Side-chain replacements in a nanobody against an archaeal DUF3227 protein

The target is a DUF3227 domain-containing protein from Candidatus Bathyarchaeota archaeon, possibly a single domain of it: MKEEFEAIFEEAVDKGLSIIGSVSKEVILHFMSENYGVKKGSMGSDPSRIHEALMGILGDGARFAEKCILSALCELTGLEPITVKDKGFVEAIREIRRIYEEKRSRSPGI

The starting binder is a nanobody (VHH), numbered sequentially along its chain: EVQLVESGGGVVQPGGSLRLSCVASRIIVRLNLMAWYRQTPGNQRDWLATINTGGSTNYADSVKGRFTVSRDNAKNTVYLQMNSLRPEDTALYYCRDIKGDYWGQGTLVTVSS

This is the structural model for those sequences.
Amino acid sequence: MKEEFEAIFEEAVDKGLSIIGSVSKEVILHFMSENYGVKKGSMGSDPSRIHEALMGILGDGARFAEKCILSALCELTGLEPITVKDKGFVEAIREIRRIYEEKRSRSPGI
Amino acid sequence: EVQLVESGGGVVQPGGSLRLSCVASRIIVRLNLMAWYRQTPGNQRDWLATINTGGSTNYADSVKGRFTVSRDNAKNTVYLQMNSLRPEDTALYYCRDIKGDYWGQGTLVTVSS
């Protein structure tokens, strides 16, 4: 089942990887799909698999890619980057999701 | 001032189709990640679909295969094509610019026999 946050996170992955370069993004996405089963339409459901894929494809470069993704995710969800400054990739995404979904559920009803 | 305007809502019978439009004002310089939602009384707005600047889409399972989101960047417009409509699709439909958190006023869709 596809949820709103998963679609937003998928866009954050696309935007974050674009910062590295459009050609590099396409290569990374290709290997994420072929070697780790991380595909558009479903990649937002498993941040741990994305972390694993980025580490496998980029090695030490994965840290920068993950920072770019988290920055894009904060921008898309209206959160400040300091919200997750001391958290690992998966933990940061989990915290951003919790805050976003809480804000969405707390909005005044009509 | 409202920056997004939905239109195209109406009354249709089950199995029918409707096409909604969401026109962005010139204040929104470029359409970013755009989304459609719907709301029934007493409930929060449910996400339906997203479309990014490059045309890549995602759908909630409840509408996948029946609804199609598209965009015409030259017109600053996002569309929602709704097919095989059911009574449970009756709702107020909203478009949203996710990054800017801008919402339209909504357009009402009523599916009744």
């Amino acid at each position: 089942m596809k949820e709103e946050f998963e679609a937003i996170f998928e866009e954050a992955v696309d935007k974050g990887l674009s910062i590295i370069g459009s050609v590099s993004k396409e290569v990374i996405l290709h290997f994420m799909s072929e070697n780790y089963g991380v595909k558009k339409g479903s990649m937002g459901s498993d941040p741990s698999r994305i972390h694993e894929a980025l580490m496998g494809i980029l090695g030490d470069g994965a840290r920068f890619a993950e920072k770019c993704i988290l920055s894009a995710l904060c921008e898309l969800t209206g959160l400040e980057p300091i919200t997750v400054k001391d958290k690992g990739f998966v933990e940061a995404i989990r915290e951003i999701r919790r805050i976003y979904e809480e804000k969405r559920s707390r909005s005044p009803g009509i | 001032e409202v920056q997004l305007v939905e239109s195209g809502g109406g009354v249709v019978q089950p199995g029918g189709s409707l096409r909604l439009s969401c026109v962005a004002s010139r204040i929104i310089v470029r359409l970013n990640l755009m989304a459609w939602y719907r709301q029934t009384p007493g409930n929060q707005r449910d996400w339906l679909a997203t479309i990014n600047t490059g045309g890549s889409t995602n759908y909630a399972d409840s509408v996948k295969g029946r609804f199609t989101v598209s965009r015409d960047n030259a017109k600053n417009t996002v569309y929602l094509q709704m097919n095989s409509l059911r009574p449970e699709d009756t709702a107020l439909y909203y478009c949203r610019d996710i990054k800017g958190d801008y919402w339209g006023q909504g357009t009402l869709v009523t599916v009744s026999s």

The site is largely helical and rich in glutamate. The nanobody's framework, CDR1 and CDR2 meet the target's N-terminal stretch, Met1 to Glu11, while CDR3 also reaches target Glu75 and Tyr100. All structures and binding effects here come from computation, not experiment. Each variant is built on and compared with the best design so far, and its replacements are kept only where stated.

1. Serine in place of Asn52, in CDR2, is predicted to boost binding. The asparagine hydrogen-bonds to target Glu11, whereas the smaller serine simply rests against it, an exchange that does not explain the gain. Ser52 is carried forward.

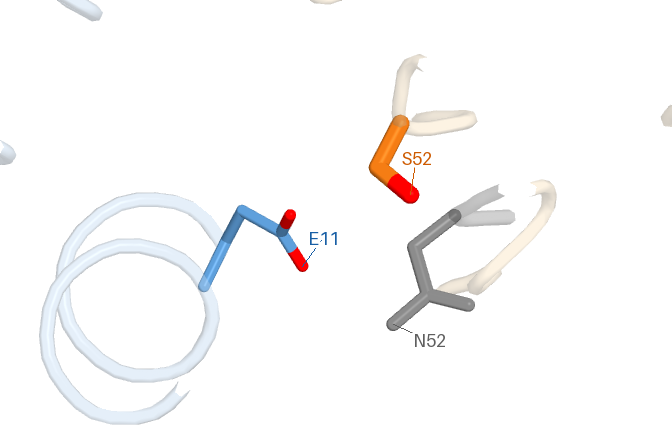
Serine in place of Asn52 beside target Glu11, with the old side chain gray, the new one orange and target residues blue. The close-ups each come from a single predicted structure, whose polar contacts are dashed; the text follows the consensus of the predictions, so the two can differ.

2. With arginine in place of Ser56 and tryptophan in place of Asn58, both in CDR2, the modelled interaction gets stronger. The serine only grazes target Glu11, while arginine forms salt bridges with Glu11 and Asp14. Tryptophan gives up a hydrogen bond to target Lys2 but spreads across Met1, Ala7, Glu10 and Glu11, hydrogen-bonding to Glu10. Binder Tyr59 and Asp61 also gain backbone-to-backbone bonds with target Met1. Charge pairing and broader packing may both contribute, and both replacements are kept.

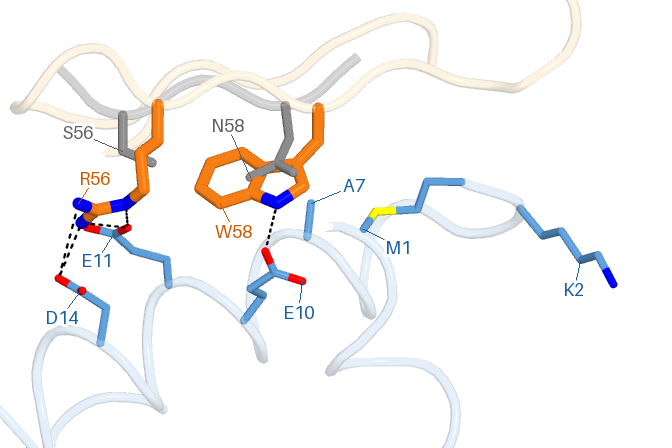
Arginine at 56 and tryptophan at 58, with target Met1, Lys2, Ala7, Glu10, Glu11 and Asp14.

3. Serine in place of Arg96, in CDR3, is predicted to be harmless, with no clear gain. A salt bridge to target Glu4 and a hydrogen bond to target Tyr100 disappear. The serine and binder Tyr37, Arg45 and Asp97 make new hydrogen bonds to target Arg104, which may compensate. Arg96 stays.

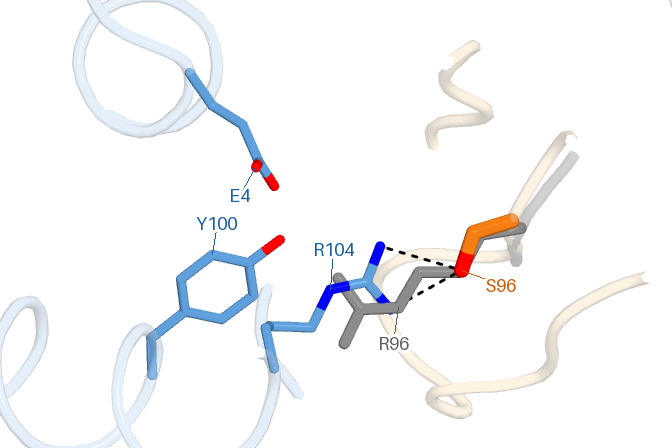
Serine at 96, with target Glu4, Tyr100 and Arg104.

4. Asparagine in place of Ser52, arginine in place of Lys99 and tryptophan in place of Asp101 together outperform the best design so far in silico. Asn52 regains its hydrogen bond to target Glu11. In CDR3, Arg99 retains the lysine's salt bridge to target Glu75 and adds hydrogen bonds to the backbone of Glu75 and Leu76. The aspartate hardly reaches target Lys103, whereas tryptophan lies against target Tyr100, Lys103 and Arg104 and bonds to the Thr77 backbone. Its broad ring plausibly suits these long side chains, although no replacement can be credited alone. All three are carried forward.

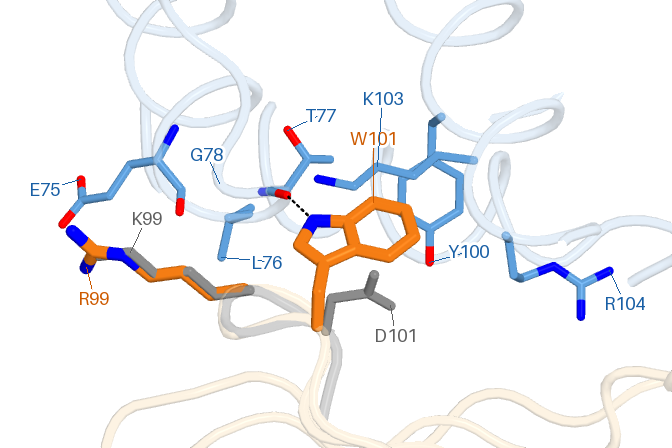
Arginine at 99 and tryptophan at 101, with target Glu75 to Gly78, Tyr100, Lys103 and Arg104.

5. Isoleucine in place of Tyr59 (CDR2) and lysine in place of Ile98 (CDR3) are predicted to diminish binding sharply. Position 59 keeps its backbone bond to target Met1. Ile98 packs against target Ile8 and Tyr100, but lysine only brushes Leu76 and Thr77. A charged side chain probably fits this nonpolar patch poorly.

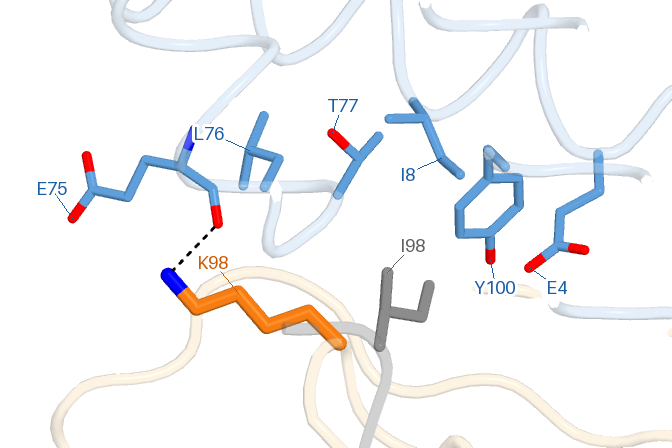
Lysine at 98, with target residues including Ile8, Leu76, Thr77 and Tyr100.

6. The modelled interaction gets much weaker with lysine in place of Asn52, tyrosine in place of Arg99 and asparagine in place of Trp101. The binder shifts on the target. Lys52 forms a salt bridge with target Glu11, and Tyr99 abandons Glu75 for Glu11, Lys15 and Leu76. Asn101 makes no lasting contact, so the loss of both CDR3 anchors is a plausible cause.

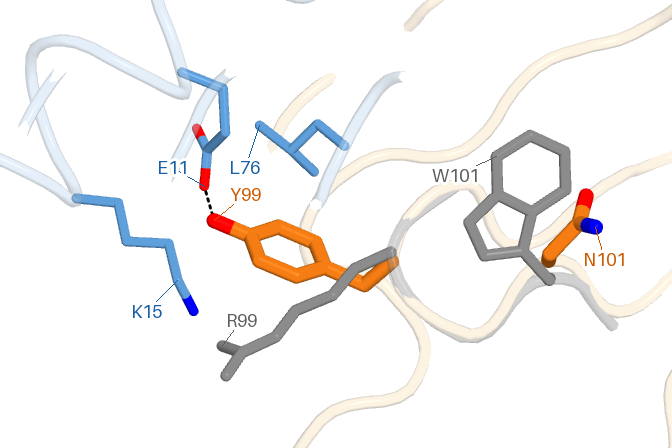
Tyrosine at 99 and asparagine at 101, with target Glu11, Lys15 and Leu76, the old binder superimposed on the new pose.

7. Asparagine in place of Trp58 underperforms in silico. Of the tryptophan's packing against target Met1, Ala7 and Glu11, only the Ala7 contact survives. Binder Tyr59 and Asp61 also lose their backbone-to-backbone bonds with Met1. This lone replacement suggests that the large ring both covers the helix and steadies the target's N-terminus.

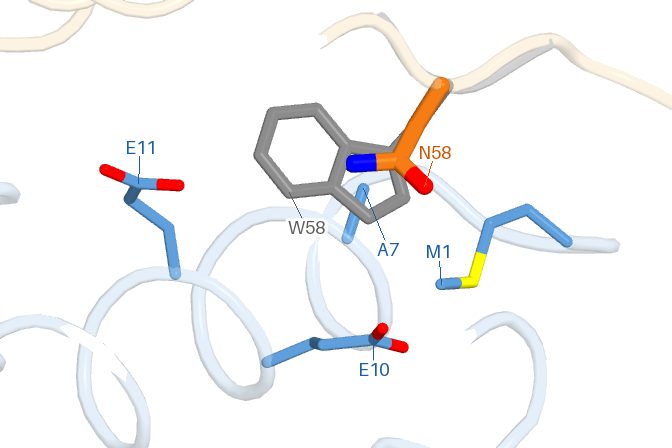
Asparagine at 58, with target Met1, Ala7, Glu10 and Glu11.

8. Arginine in place of Leu33 (CDR1), lysine in place of Trp58 and valine in place of Ile98 are predicted to be very harmful. No reliable binding pose emerges, so the new contacts are unknown. The original residues pack against target Met1, Ala7, Ile8, Glu11, Leu76 and Tyr100. Two new charges and a shorter side chain may be too much for this mostly nonpolar surface.

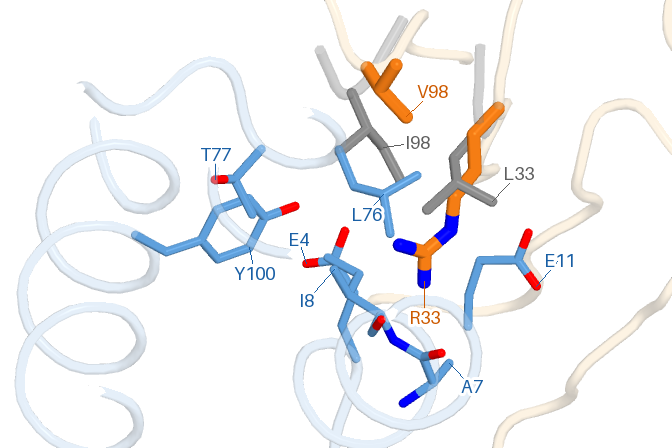
Arginine at 33 and valine at 98, superimposed on the earlier design's pose, with target residues including Ile8, Glu11, Leu76 and Tyr100.

9. Histidine in place of Arg99 leaves predicted binding essentially unchanged. The salt bridge to target Glu75 goes, but histidine keeps the backbone bonds to Glu75 and Leu76 and packs against Glu75 and Gly78. A positive charge therefore seems dispensable here. Arg99 is retained.

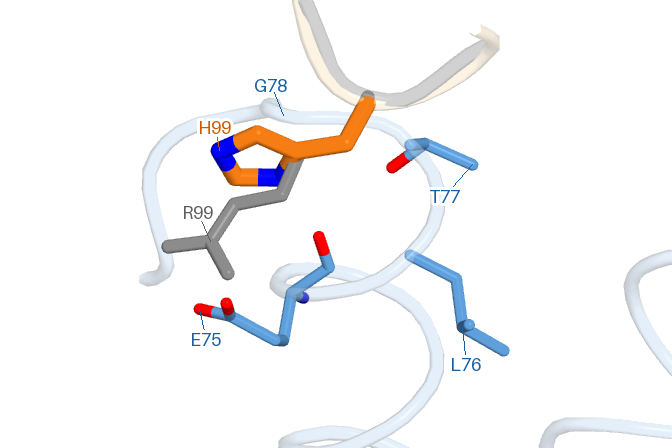
Histidine at 99, with target Glu75, Leu76, Thr77 and Gly78.

10. With lysine in place of Asn52 and phenylalanine in place of Trp101, the design underperforms badly in silico. Lysine trades a hydrogen bond to target Glu11 for a salt bridge. Phenylalanine lacks the ring nitrogen to bond with target Thr77, and of the tryptophan's three packing partners it keeps only Lys103. The shrunken contact may explain the drop, though the lysine could share responsibility.

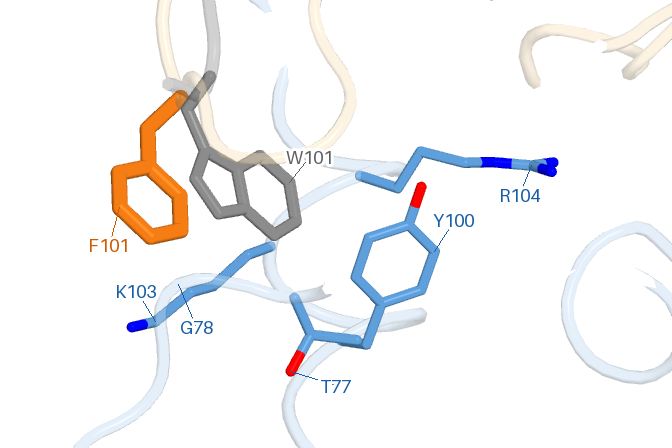
Phenylalanine at 101, with target Thr77, Gly78, Tyr100, Lys103 and Arg104.

11. Alanine in place of Leu33, leucine in place of Thr50 (CDR2) and histidine in place of Arg96 are predicted to diminish binding greatly. Leu50 packs against target Ala7 and Ile8, where threonine made little contact. Neither Ala33 nor His96 holds a stable contact. Since serine is tolerated at 96, the loss of Leu33's packing against target Ile8, Glu11 and Leu76 is a likely contributor.

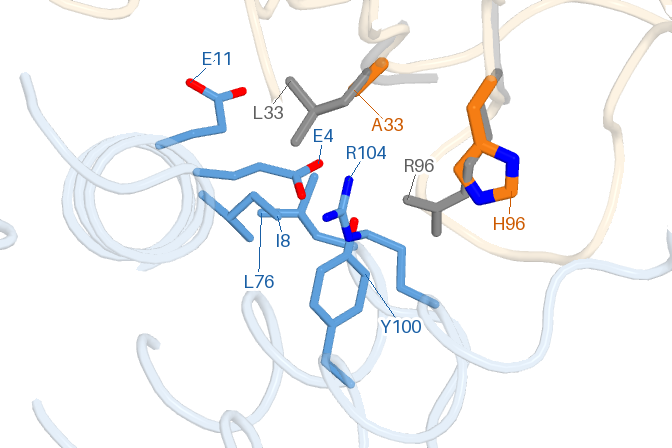
Alanine at 33 and histidine at 96, with target Glu4, Ile8, Glu11, Leu76, Tyr100 and Arg104.

12. Tyrosine in place of Arg56 and phenylalanine in place of Tyr59 perform about as well in silico as the best design so far. Position 56 exchanges a salt bridge with target Glu10 for packing against Lys40, while binder Trp58 picks up a hydrogen bond to Glu10, perhaps compensating. Phe59 preserves the backbone bond to target Met1. Neither replacement is kept.

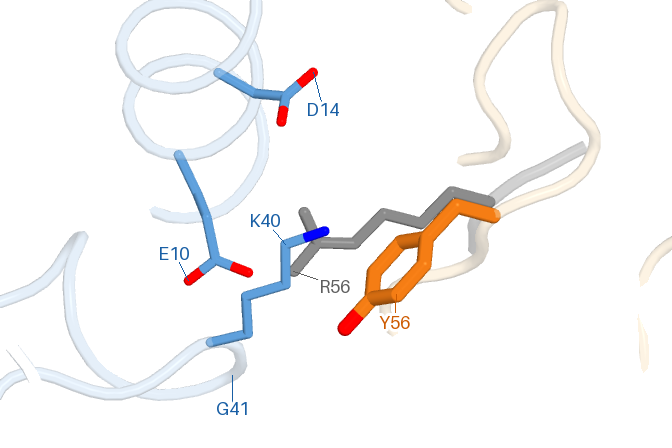
Tyrosine at 56, with target Glu10, Asp14, Lys40 and Gly41.

13. Asparagine in place of Trp58 and lysine in place of Arg99 make the modelled interaction weaker. Asn58 again packs only against target Ala7. Lys99 keeps the backbone bond to target Leu76 but loses the contacts with Glu75. Asn58 alone is already unfavorable in variant 7, so the lysine's share is unclear.

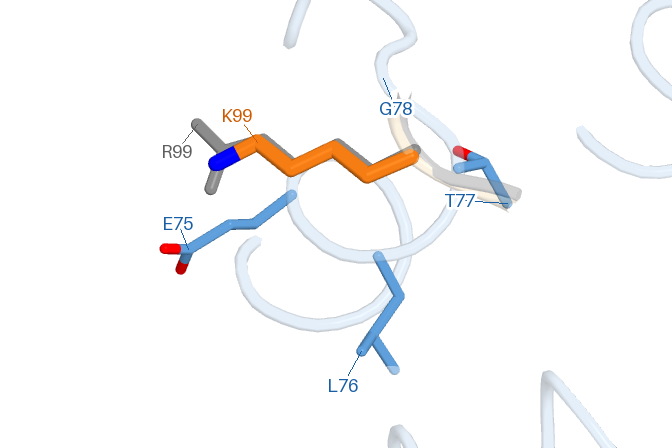
Lysine at 99, with target Glu75, Leu76, Thr77 and Gly78.

14. Isoleucine in place of Leu33 and tyrosine in place of Arg56 are predicted to be strongly harmful. Isoleucine still meets target Glu11 and Leu76 but misses Ile8. Tyr56 loses the salt bridge to target Glu10 and only skims the surface. Because variant 12 tolerates that tyrosine, suspicion falls on position 33, where branching closer to the backbone may spoil the fit.

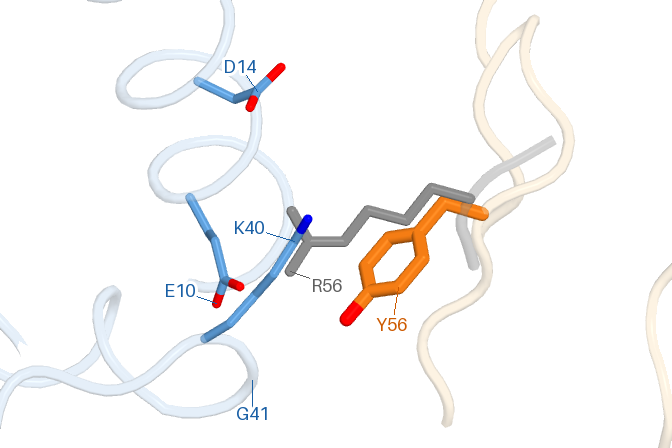
Tyrosine at 56, with target Glu10, Asp14, Lys40 and Gly41.

15. The modelled interaction gets far weaker with threonine in place of Tyr59 and phenylalanine in place of Ile98. The backbone bond from position 59 to target Met1 persists. Phe98 packs against target Leu76 instead of Ile8 and Tyr100, and binder Leu33 loses contact with Ile8 and Leu76. The ring may crowd this patch, although losing the aromatic residue at 59 could also matter.

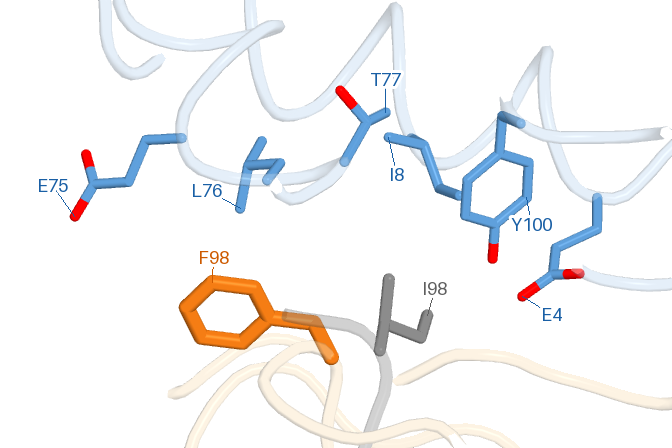
Phenylalanine at 98, with target residues including Ile8, Leu76 and Tyr100.

16. Arginine in place of Asn52 and histidine in place of Arg56 are predicted to diminish binding. Arg52 replaces the hydrogen bond to target Glu11 with salt bridges to Glu11 and Asp14, while His56 loses Glu10 and finds no stable partner. As in variants 6 and 10, a long cation at 52 pairs with Glu11 in a design that fares worse, suggesting that charge matching alone is insufficient.

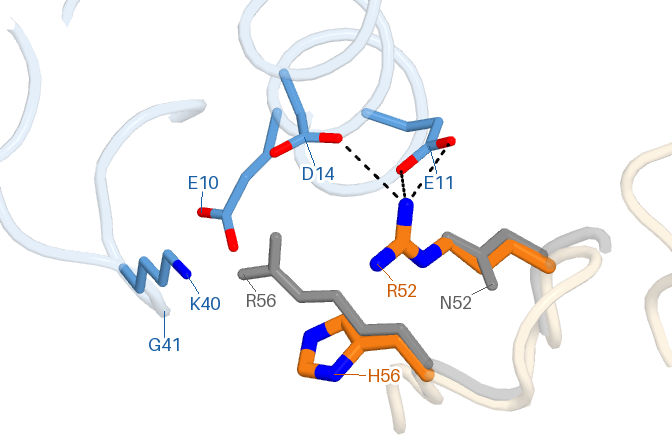
Arginine at 52 and histidine at 56, with target Glu10, Glu11, Asp14, Lys40 and Gly41.

The best design overall is variant 4, which differs from the start by Arg56, Trp58, Arg99 and Trp101. It far outperforms the starting nanobody in silico, and its interface is predicted with confidence.

Its sequence is: EVQLVESGGGVVQPGGSLRLSCVASRIIVRLNLMAWYRQTPGNQRDWLATINTGGRTWYADSVKGRFTVSRDNAKNTVYLQMNSLRPEDTALYYCRDIRGWYWGQGTLVTVSS

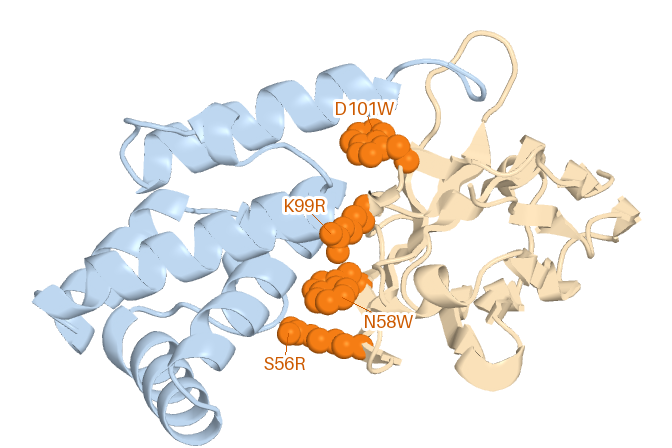
The final complex, with the target pale blue, the binder pale orange and side chains that differ from the start as orange spheres.

The predictions favor a binder with closely fitted nonpolar residues at its center: Leu33 and Ile98 against target Ile8, Leu76 and Tyr100. They also favor two tryptophans, one at 58 over target Met1, Ala7 and Glu11, and one at 101 against target Tyr100, Lys103 and Arg104. Only Trp58 is supported by a lone replacement. Binder Tyr37, Arg45, Trp47, Asp61 and Trp103 supply framework contacts and are never varied.

Individual salt bridges appear less important. Position 56 accepts arginine or tyrosine, 96 arginine or serine, and 99 arginine or histidine, both of which hydrogen-bond to the backbone of target Glu75. Small neutral polar residues suit 52, and an aromatic residue is the safer choice at 59. The predictions argue against charging or reshaping positions 33 and 98, shrinking either tryptophan, or placing a long cation at 52 simply because the target is acidic there.